Mutating a minibinder against the N-terminal Ras-GEF domain of Dictyostelium discoideum Ras guanine nucleotide exchange factor R

Target domain: GRYVPKAGTLNKLISALTQDNKHDISRYTKTFLLTYQSFTNPWKLMEKLIQRYNVPLDEKPDVRATTQLRVVSFMQTWIERNFNDFDDQLIGQLKEFRTRLLMDNNNDLAVILGGLIKKKE

Starting minibinder, 84 residues: NKKLLRKLKGLSKEELKEVIRDFFNLFRYAMLEGSDDEDLAKVFEEVEEIIEEKAKENTEEDPAEAAVEIIFGYIKAFDRFLNQ

In silico complex, binder last:
């Protein structure tokens, strides 16, 4: 049967994949996307990515911007490489998230996400 | 599980080794990030040795099935460690 790790383990993995890159994050992202359904699911992954986008208010602005960029970059790789993971619910969540990006004045990121959704529809 | 096995069945033996290595390094990177705990680093080395030894025992059957076993071994070991 499937082993389901505690939420803290998944939180640490998502944090590592969405922080300021120094090494092989592209390779790690590809490996994570190949394997993650062994221990979690696409709906939980989306939930954790959105939680990660909600950077604490007391964080430095440049760290906030970098983290938010990395979350969208992760979503971009996920959509491009593994779009079969996305059911109608997840596509709806992507569209809601794009609206959130616009509301937060993250217009460049919203354009990237919108283009990806449109290309795959 | 069957979904992971299906994804790994198309990979060469060398590609499977790379997936296993990258998976282990991702977990190590995530778990050691911001930590200089030497005891934690030793635990990861021990887990790597044990799991790779087990994989060598199983490689004669199916490399993809062995890789699935290794990956689940890493998931279980690291999750247990974090939740002590």

The site was mostly helical. Binder helix 2 lay across a hydrophobic patch formed by target L13, L17, Y28, F32 and F39, with target R27 at its edge. Helix 1 met target L34, T35 and Q37, while helix 4 reached target Y3, K6 and T9. All structures and outcomes here are computed predictions, and real binding may differ.

Each variant was built on and compared with the baseline, meaning the best design up to that point. Mutations always refer to the binder.

1. D22W+K76V+L82T+N83Q. On helix 2, D22 had formed a salt bridge with target R27 and touched T31; the helix 4 residues had met target Y3, K6, T9 and K12. Relative to the baseline, predicted binding deteriorated. W22 spread over target D24, R27, Y28 and T31, and T82 hydrogen-bonded to target T9. A bulky indole may have suited this charged edge poorly, though the other mutations could share the blame.

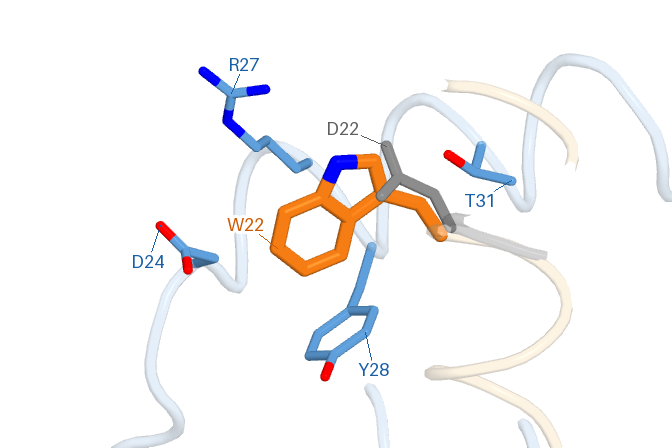
D22W beside target D24, R27, Y28 and T31, with the old side chain gray, the new one orange and target residues blue. Each close-up shows one of several predicted models, with close polar atoms joined by dashes; the text counts only contacts that most of the models share.

2. I75P+N83S. On helix 4, I75 had rested against target Y3 and F39, and N83 against target K6. The pair was predicted to reduce affinity. P75 kept only target Y3, and S83 hardly reached K6. Proline lacks a backbone amide hydrogen, so it may have disturbed the helix as well as giving up a hydrophobic contact.

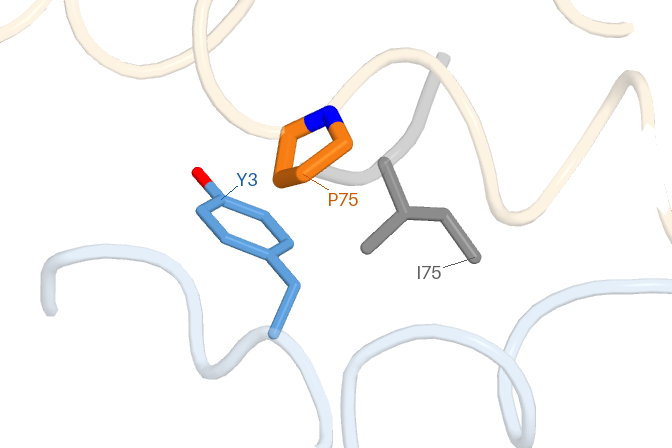
I75P near target Y3, with the old binder laid onto the new pose.

3. N1Q+L4Q+N25I. Binder N1 had grazed target R2, Q37 and S38, while L4 had touched target T35 and N25 target Y28. This variant was modelled as about as good a binder as the baseline and was not kept. The glutamines hydrogen-bonded to the target backbone between L34 and S38, and I25 stayed on target Y28. Binder K7 and L8 left target L34, so gains and losses may have cancelled.

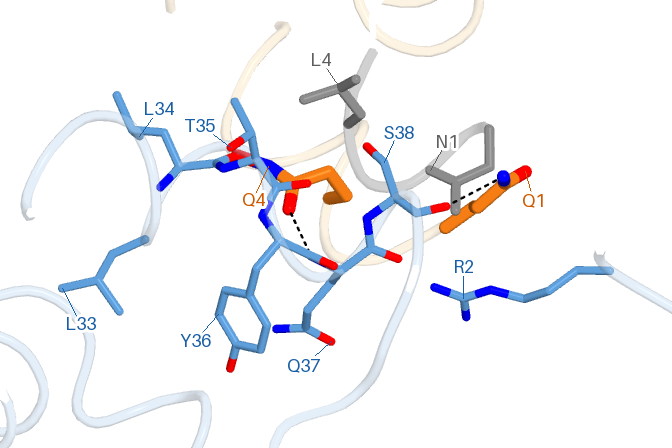
L4Q and N1Q with target R2 and L33 through S38.

4. L4S+N25F. These replaced the same neighbors of target T35 and Y28. The variant behaved in the prediction as roughly equivalent to the baseline, which stayed in place. S4 hydrogen-bonded to the backbone of target L33 and L34, and F25 lay against target Y28. Position 25 seemed undemanding, since amide, branched and aromatic side chains all reached that ring.

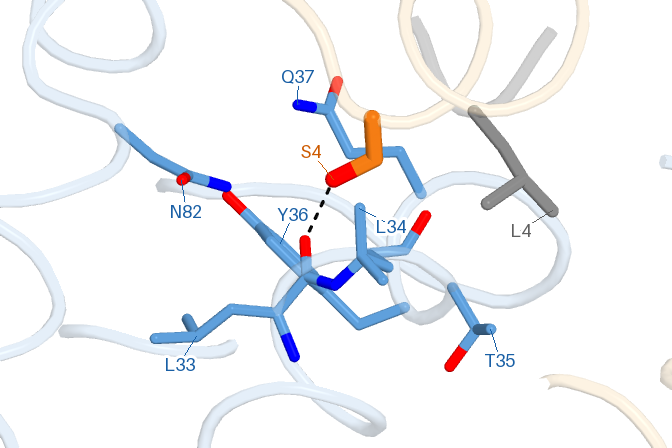
L4S with target L33 through Q37 and N82, the old binder overlaid on the new pose.

5. F27D+K76Y. F27 on helix 2 had contacted target L13, and K76 on helix 4 target Y3. Together they made for a far worse predicted binder. The complex could not be placed reliably, leaving no new contacts to read. My suspicion falls on D27, because stripping water from a carboxylate beside a leucine is costly, but it was not tested alone.

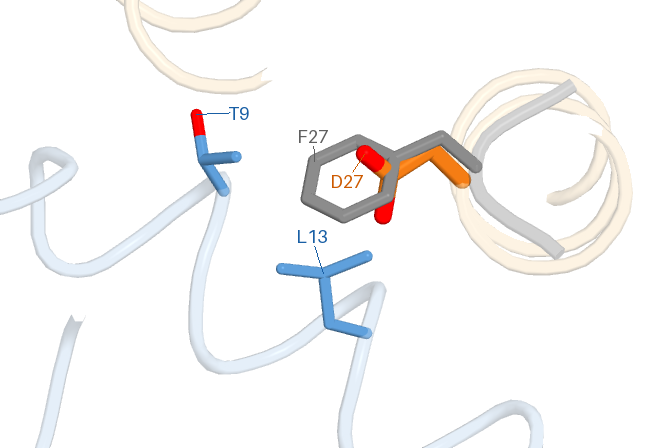
F27D with target T9 and L13.

6. N1D+A30W. The terminal N1 had only brushed the target, whereas A30 on helix 2 had sat against target L13. Computed binding deteriorated sharply, and no trustworthy arrangement emerged. Tryptophan plausibly needed more room than the alanine's spot offered, although an effect of the new charge at position 1 could not be excluded.

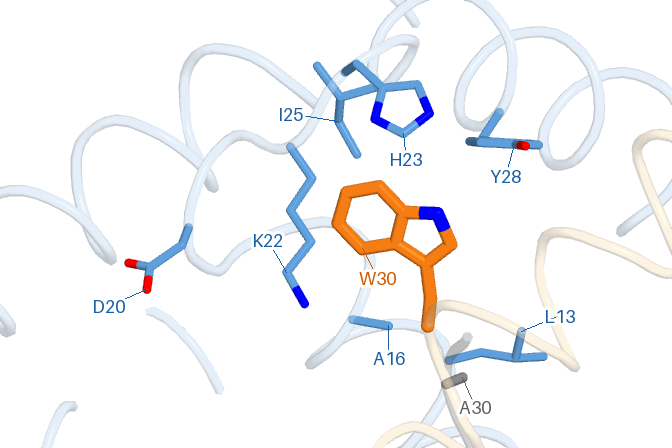
A30W with target residues including L13, A16 and Y28.

7. N25D+E33H. N25 had touched target Y28, and E33, in the loop after helix 2, had hydrogen-bonded to target Q19. The combination was modelled as affinity-reducing. Both replacements kept those partners, while binder I75 and K76 lost target Y3. The contacts at the mutated positions did not explain the decline.

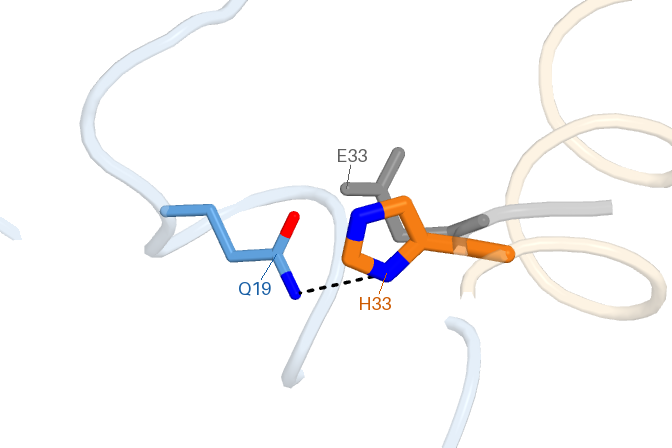
E33H with target Q19.

8. L4Q+A30E+E33L+D79I. The first three positions had met target T35, L13 and Q19, respectively. D79 on helix 4 had hydrogen-bonded to target Y3, T9 and the K6 backbone. This was a far worse predicted binder than the baseline, without a dependable bound structure. Isoleucine's side chain cannot make those hydrogen bonds, and E30 would bring charge beside target L13; either could have hurt.

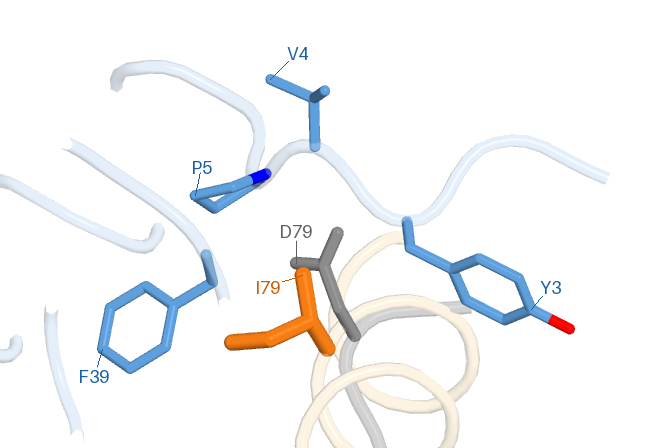
D79I with target Y3, V4, P5 and F39, the old binder overlaid on the new pose.

9. L26F+E33Y. L26 on helix 2 had nestled among target L13, L17, Y28 and F32, with E33 bonded to target Q19. The variant behaved as a compromised binder in the prediction. F26 added target A16 and Y33 kept the Q19 bond, but binder F23 lost target T35 and F39, and A30 lost target L13. The larger ring may have propped helix 2 away from the surface.

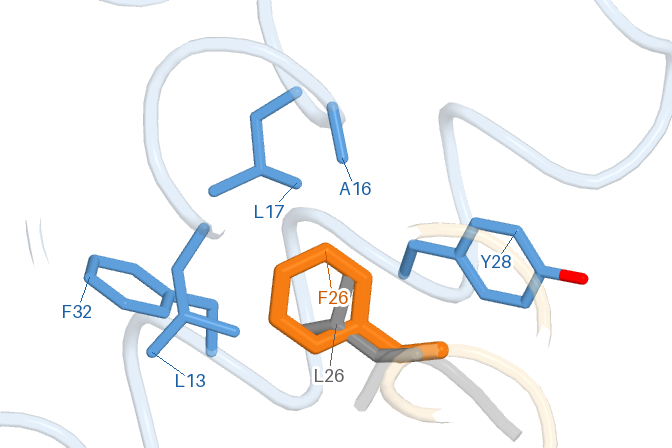
L26F among target L13, A16, L17, Y28 and F32.

10. L26A+Y29F+F44L+N83Q. L26 had occupied that same hydrophobic patch, Y29 had touched target A16 and Y28, and N83 target K6. F44 on helix 3 had no stable target partner. The set made for a much worse computed binder whose placement was uncertain. Shortening L26 probably left a gap at the interface, though F44L could also have affected the binder's fold.

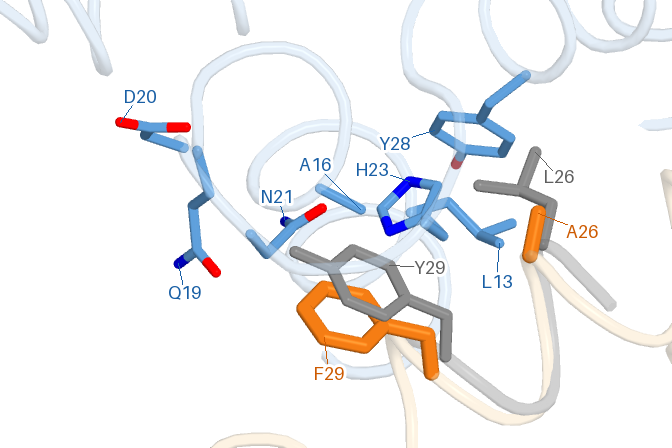
Y29F and L26A with target residues including L13, A16, Q19 and Y28.

11. L4V+K76E. L4 had contacted target T35, and K76 target Y3. Predicted binding fell relative to the baseline. V4 reached target T35, Q37 and S38, E76 stayed on Y3, and binder K7 gained a salt bridge to target D85. Binder K3 lost its hydrogen bond to target Q37, but this mixed exchange offered no clear cause.

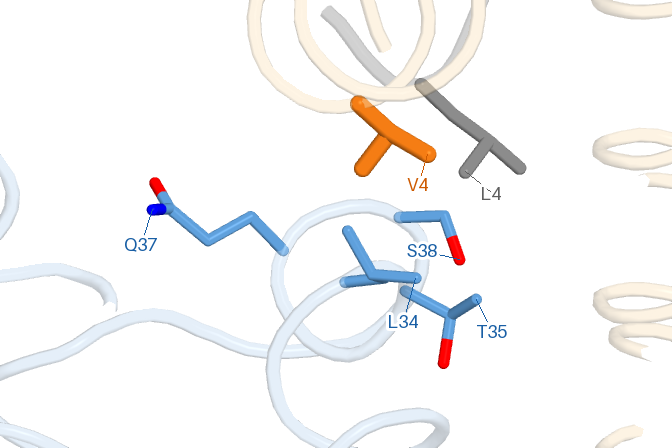
L4V with target L34, T35, Q37 and S38.

12. K7S+D22S+F23N+K76Y. K7 had touched target L34, D22 target R27 and T31, and K76 target Y3; F23 on helix 2 had covered target T31, T35 and F39. The expected effect was reduced affinity. S7, S22 and N23 hydrogen-bonded to the target's L34 backbone, T31 and T35, respectively, while Y76 made no lasting contact. Those bonds perhaps failed to repay the lost nonpolar contact, since water satisfies such groups too.

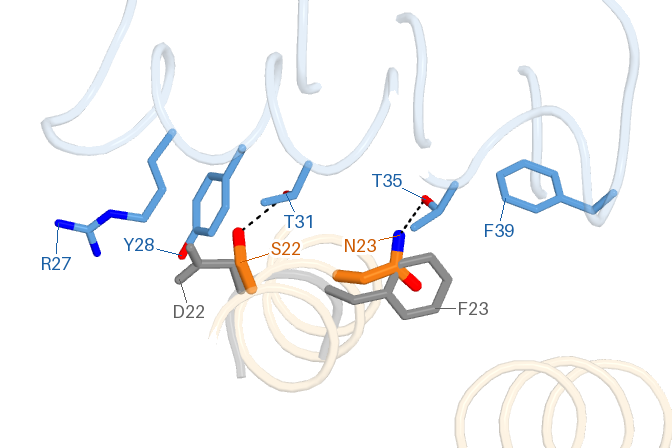
D22S and F23N with target R27, Y28, T31, T35 and F39.

13. D22N+K76D. D22 had paired with target R27, and K76 had leaned on target Y3. The variant was predicted to bind about as well as the baseline and was not carried forward. N22 still touched target R27 and hydrogen-bonded to T31, while D76 remained on Y3. The salt bridge from position 22 therefore looked replaceable, at least in this combination.

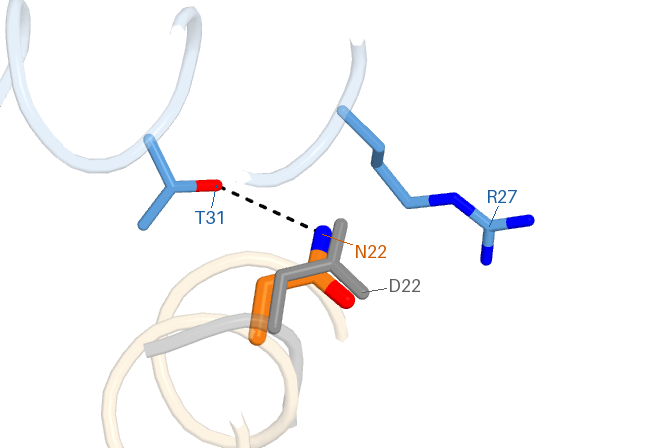
D22N with target R27 and T31.

14. L4V+A64E+I75L. L4 had met target T35 and I75 target Y3 and F39; A64 on helix 4 had no regular target contact. In the model this behaved much like the baseline, which was retained. V4 again added target Q37 and S38, L75 added target P5, and E64 stayed off the interface. Binder L8 and V19 lost target L34, possibly offsetting those additions.

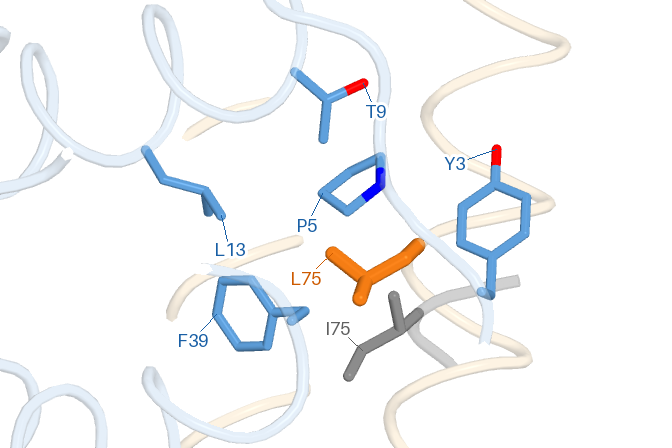
I75L with target Y3, P5, T9, L13 and F39.

15. A30I+D79A+N83Q. A30 had touched target L13, D79 had bonded to target Y3, K6 and T9, and N83 had met target K6. These made for a worse predicted binder. I30 contacted target K12 and L13, Q83 bonded to target R2 and K6, and A79 merely touched Y3. Losing the aspartate's hydrogen bonds or crowding position 30 could have been responsible.

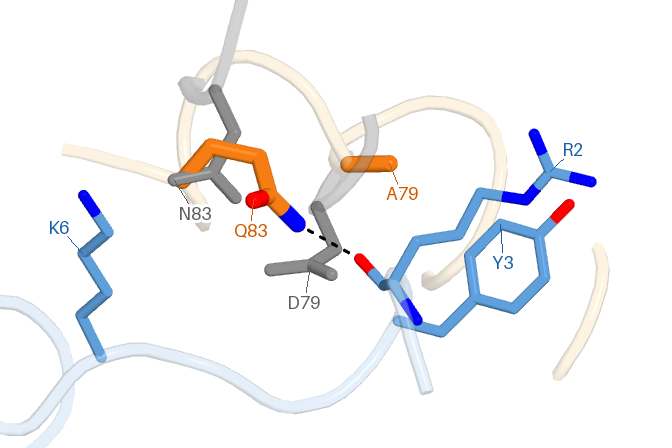
D79A and N83Q with target R2, Y3 and K6, the old binder overlaid on the new pose.

16. L4V+F78L. L4 had rested on target T35, while F78 on helix 4 had no persistent target contact. Predicted binding improved greatly, and this became the baseline. V4 touched target T35, Q37 and S38, and binder K7 bonded to target N82, D85 and the L33 backbone. Variant 11 had those contacts too, so they did not explain the gain. L78 stayed off the target and may have changed how the binder's helices settled together, but it was never tested alone.

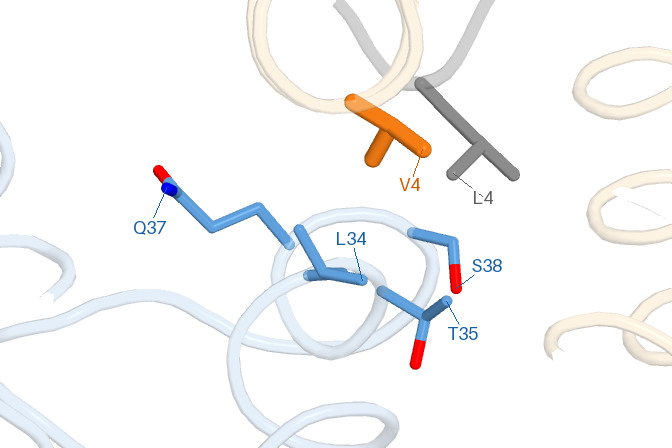
L4V with target L34, T35, Q37 and S38.

17. K3I+F23L+F27H. In the new baseline, K3 had touched target Q37, F23 target T35 and F39, and F27 target T9, L13 and F39. The set was computed to be roughly affinity-neutral and was not adopted. I3 and L23 kept their partners, and H27 kept target L13 and F39. A smaller hydrophobe and a mostly uncharged ring apparently covered this surface adequately.

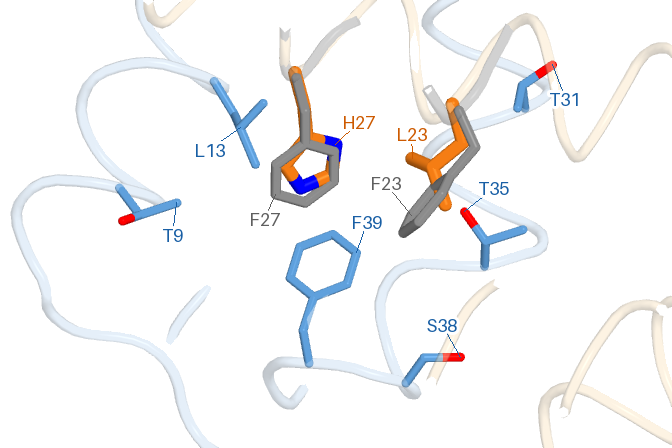
F23L and F27H with target T9, L13, T31, T35, S38 and F39.

18. K2M+K3I+F23L+F27H. This repeated the previous set and also replaced K2, a helix 1 residue without a consistent target partner. It was a slightly better predicted binder than the baseline, and all four mutations were carried forward. Positions 3, 23 and 27 had the same partners as in variant 17, and M2 did not engage the target. The comparison pointed to K2M for the small edge, though no direct contact accounted for it.

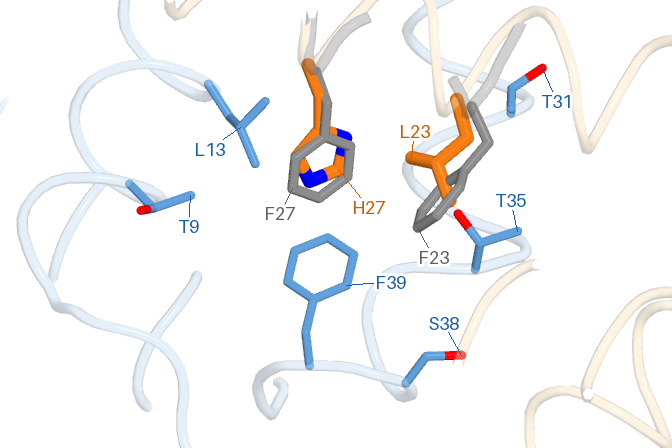
F27H and F23L with target T9, L13, T31, T35, S38 and F39.

19. Y29D+V43W+D62G. Y29 on helix 2 had touched target A16 and H23 and hydrogen-bonded to Q19. V43 on helix 3 and D62 in a loop had no stable target contacts. The variant behaved as an improved binder in the prediction and became the baseline. D29 only grazed target Y28, and W43 and G62 stayed off the interface. Binder F72, F81 and L82 gained target S38, R2 and V4, respectively, suggesting that helix 4 had reseated, though no single mutation could be credited.

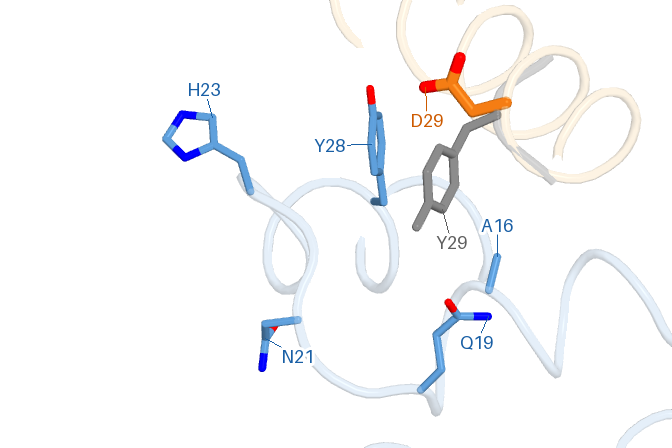
Y29D with target A16, Q19, N21, H23 and Y28.

The best design overall was variant 19, carrying K2M+K3I+V43W+D62G along with L4V+F23L+F27H+Y29D+F78L. It was predicted to bind far better than the start, with a confidently modelled interface.

Final sequence: NMIVLRKLKGLSKEELKEVIRDLFNLHRDAMLEGSDDEDLAKWFEEVEEIIEEKAKENTEEGPAEAAVEIIFGYIKALDRFLNQ

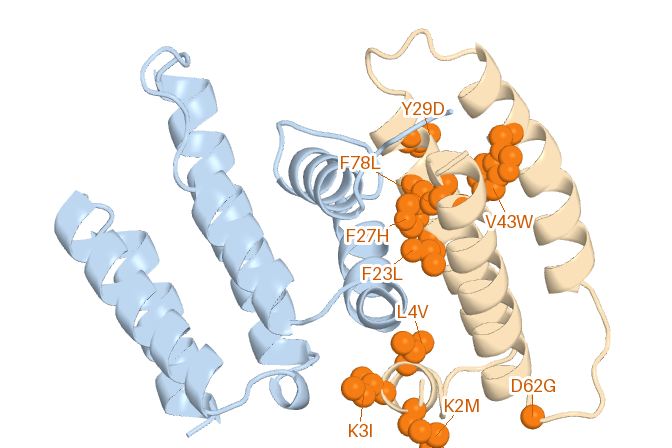
The final complex, with the target pale blue, the binder pale orange and side chains that differ from the start as orange spheres.

For this target, the predictions favored a closely fitting, uncharged center on helix 2. That meant leucine at 26 among target L13, L17, Y28 and F32, alanine at 30 against target L13, phenylalanine or leucine at 23 near target T35, and phenylalanine or histidine at 27 near target L13 and F39. On either side, binder V4 met target Q37 and S38, binder L8 met target L34, and an aliphatic residue at 75 covered target F39.

Complementary charges ringed that center in the final model: binder K7 paired with target D85, E18 and D22 with target R27, E33 with target K22, D37 with target R2, and D79 with target K6. Every predicted improvement also included a mutation outside the interface, so such positions deserve attention even when contacts cannot explain them.

The predictions disfavored variants with a larger or charged residue at 30, aspartate at 27, asparagine at 23, a bigger or smaller side chain at 26, proline at 75, or a nonpolar replacement for D79. All of those came with other mutations, so treat each as a likely risk rather than an isolated cause.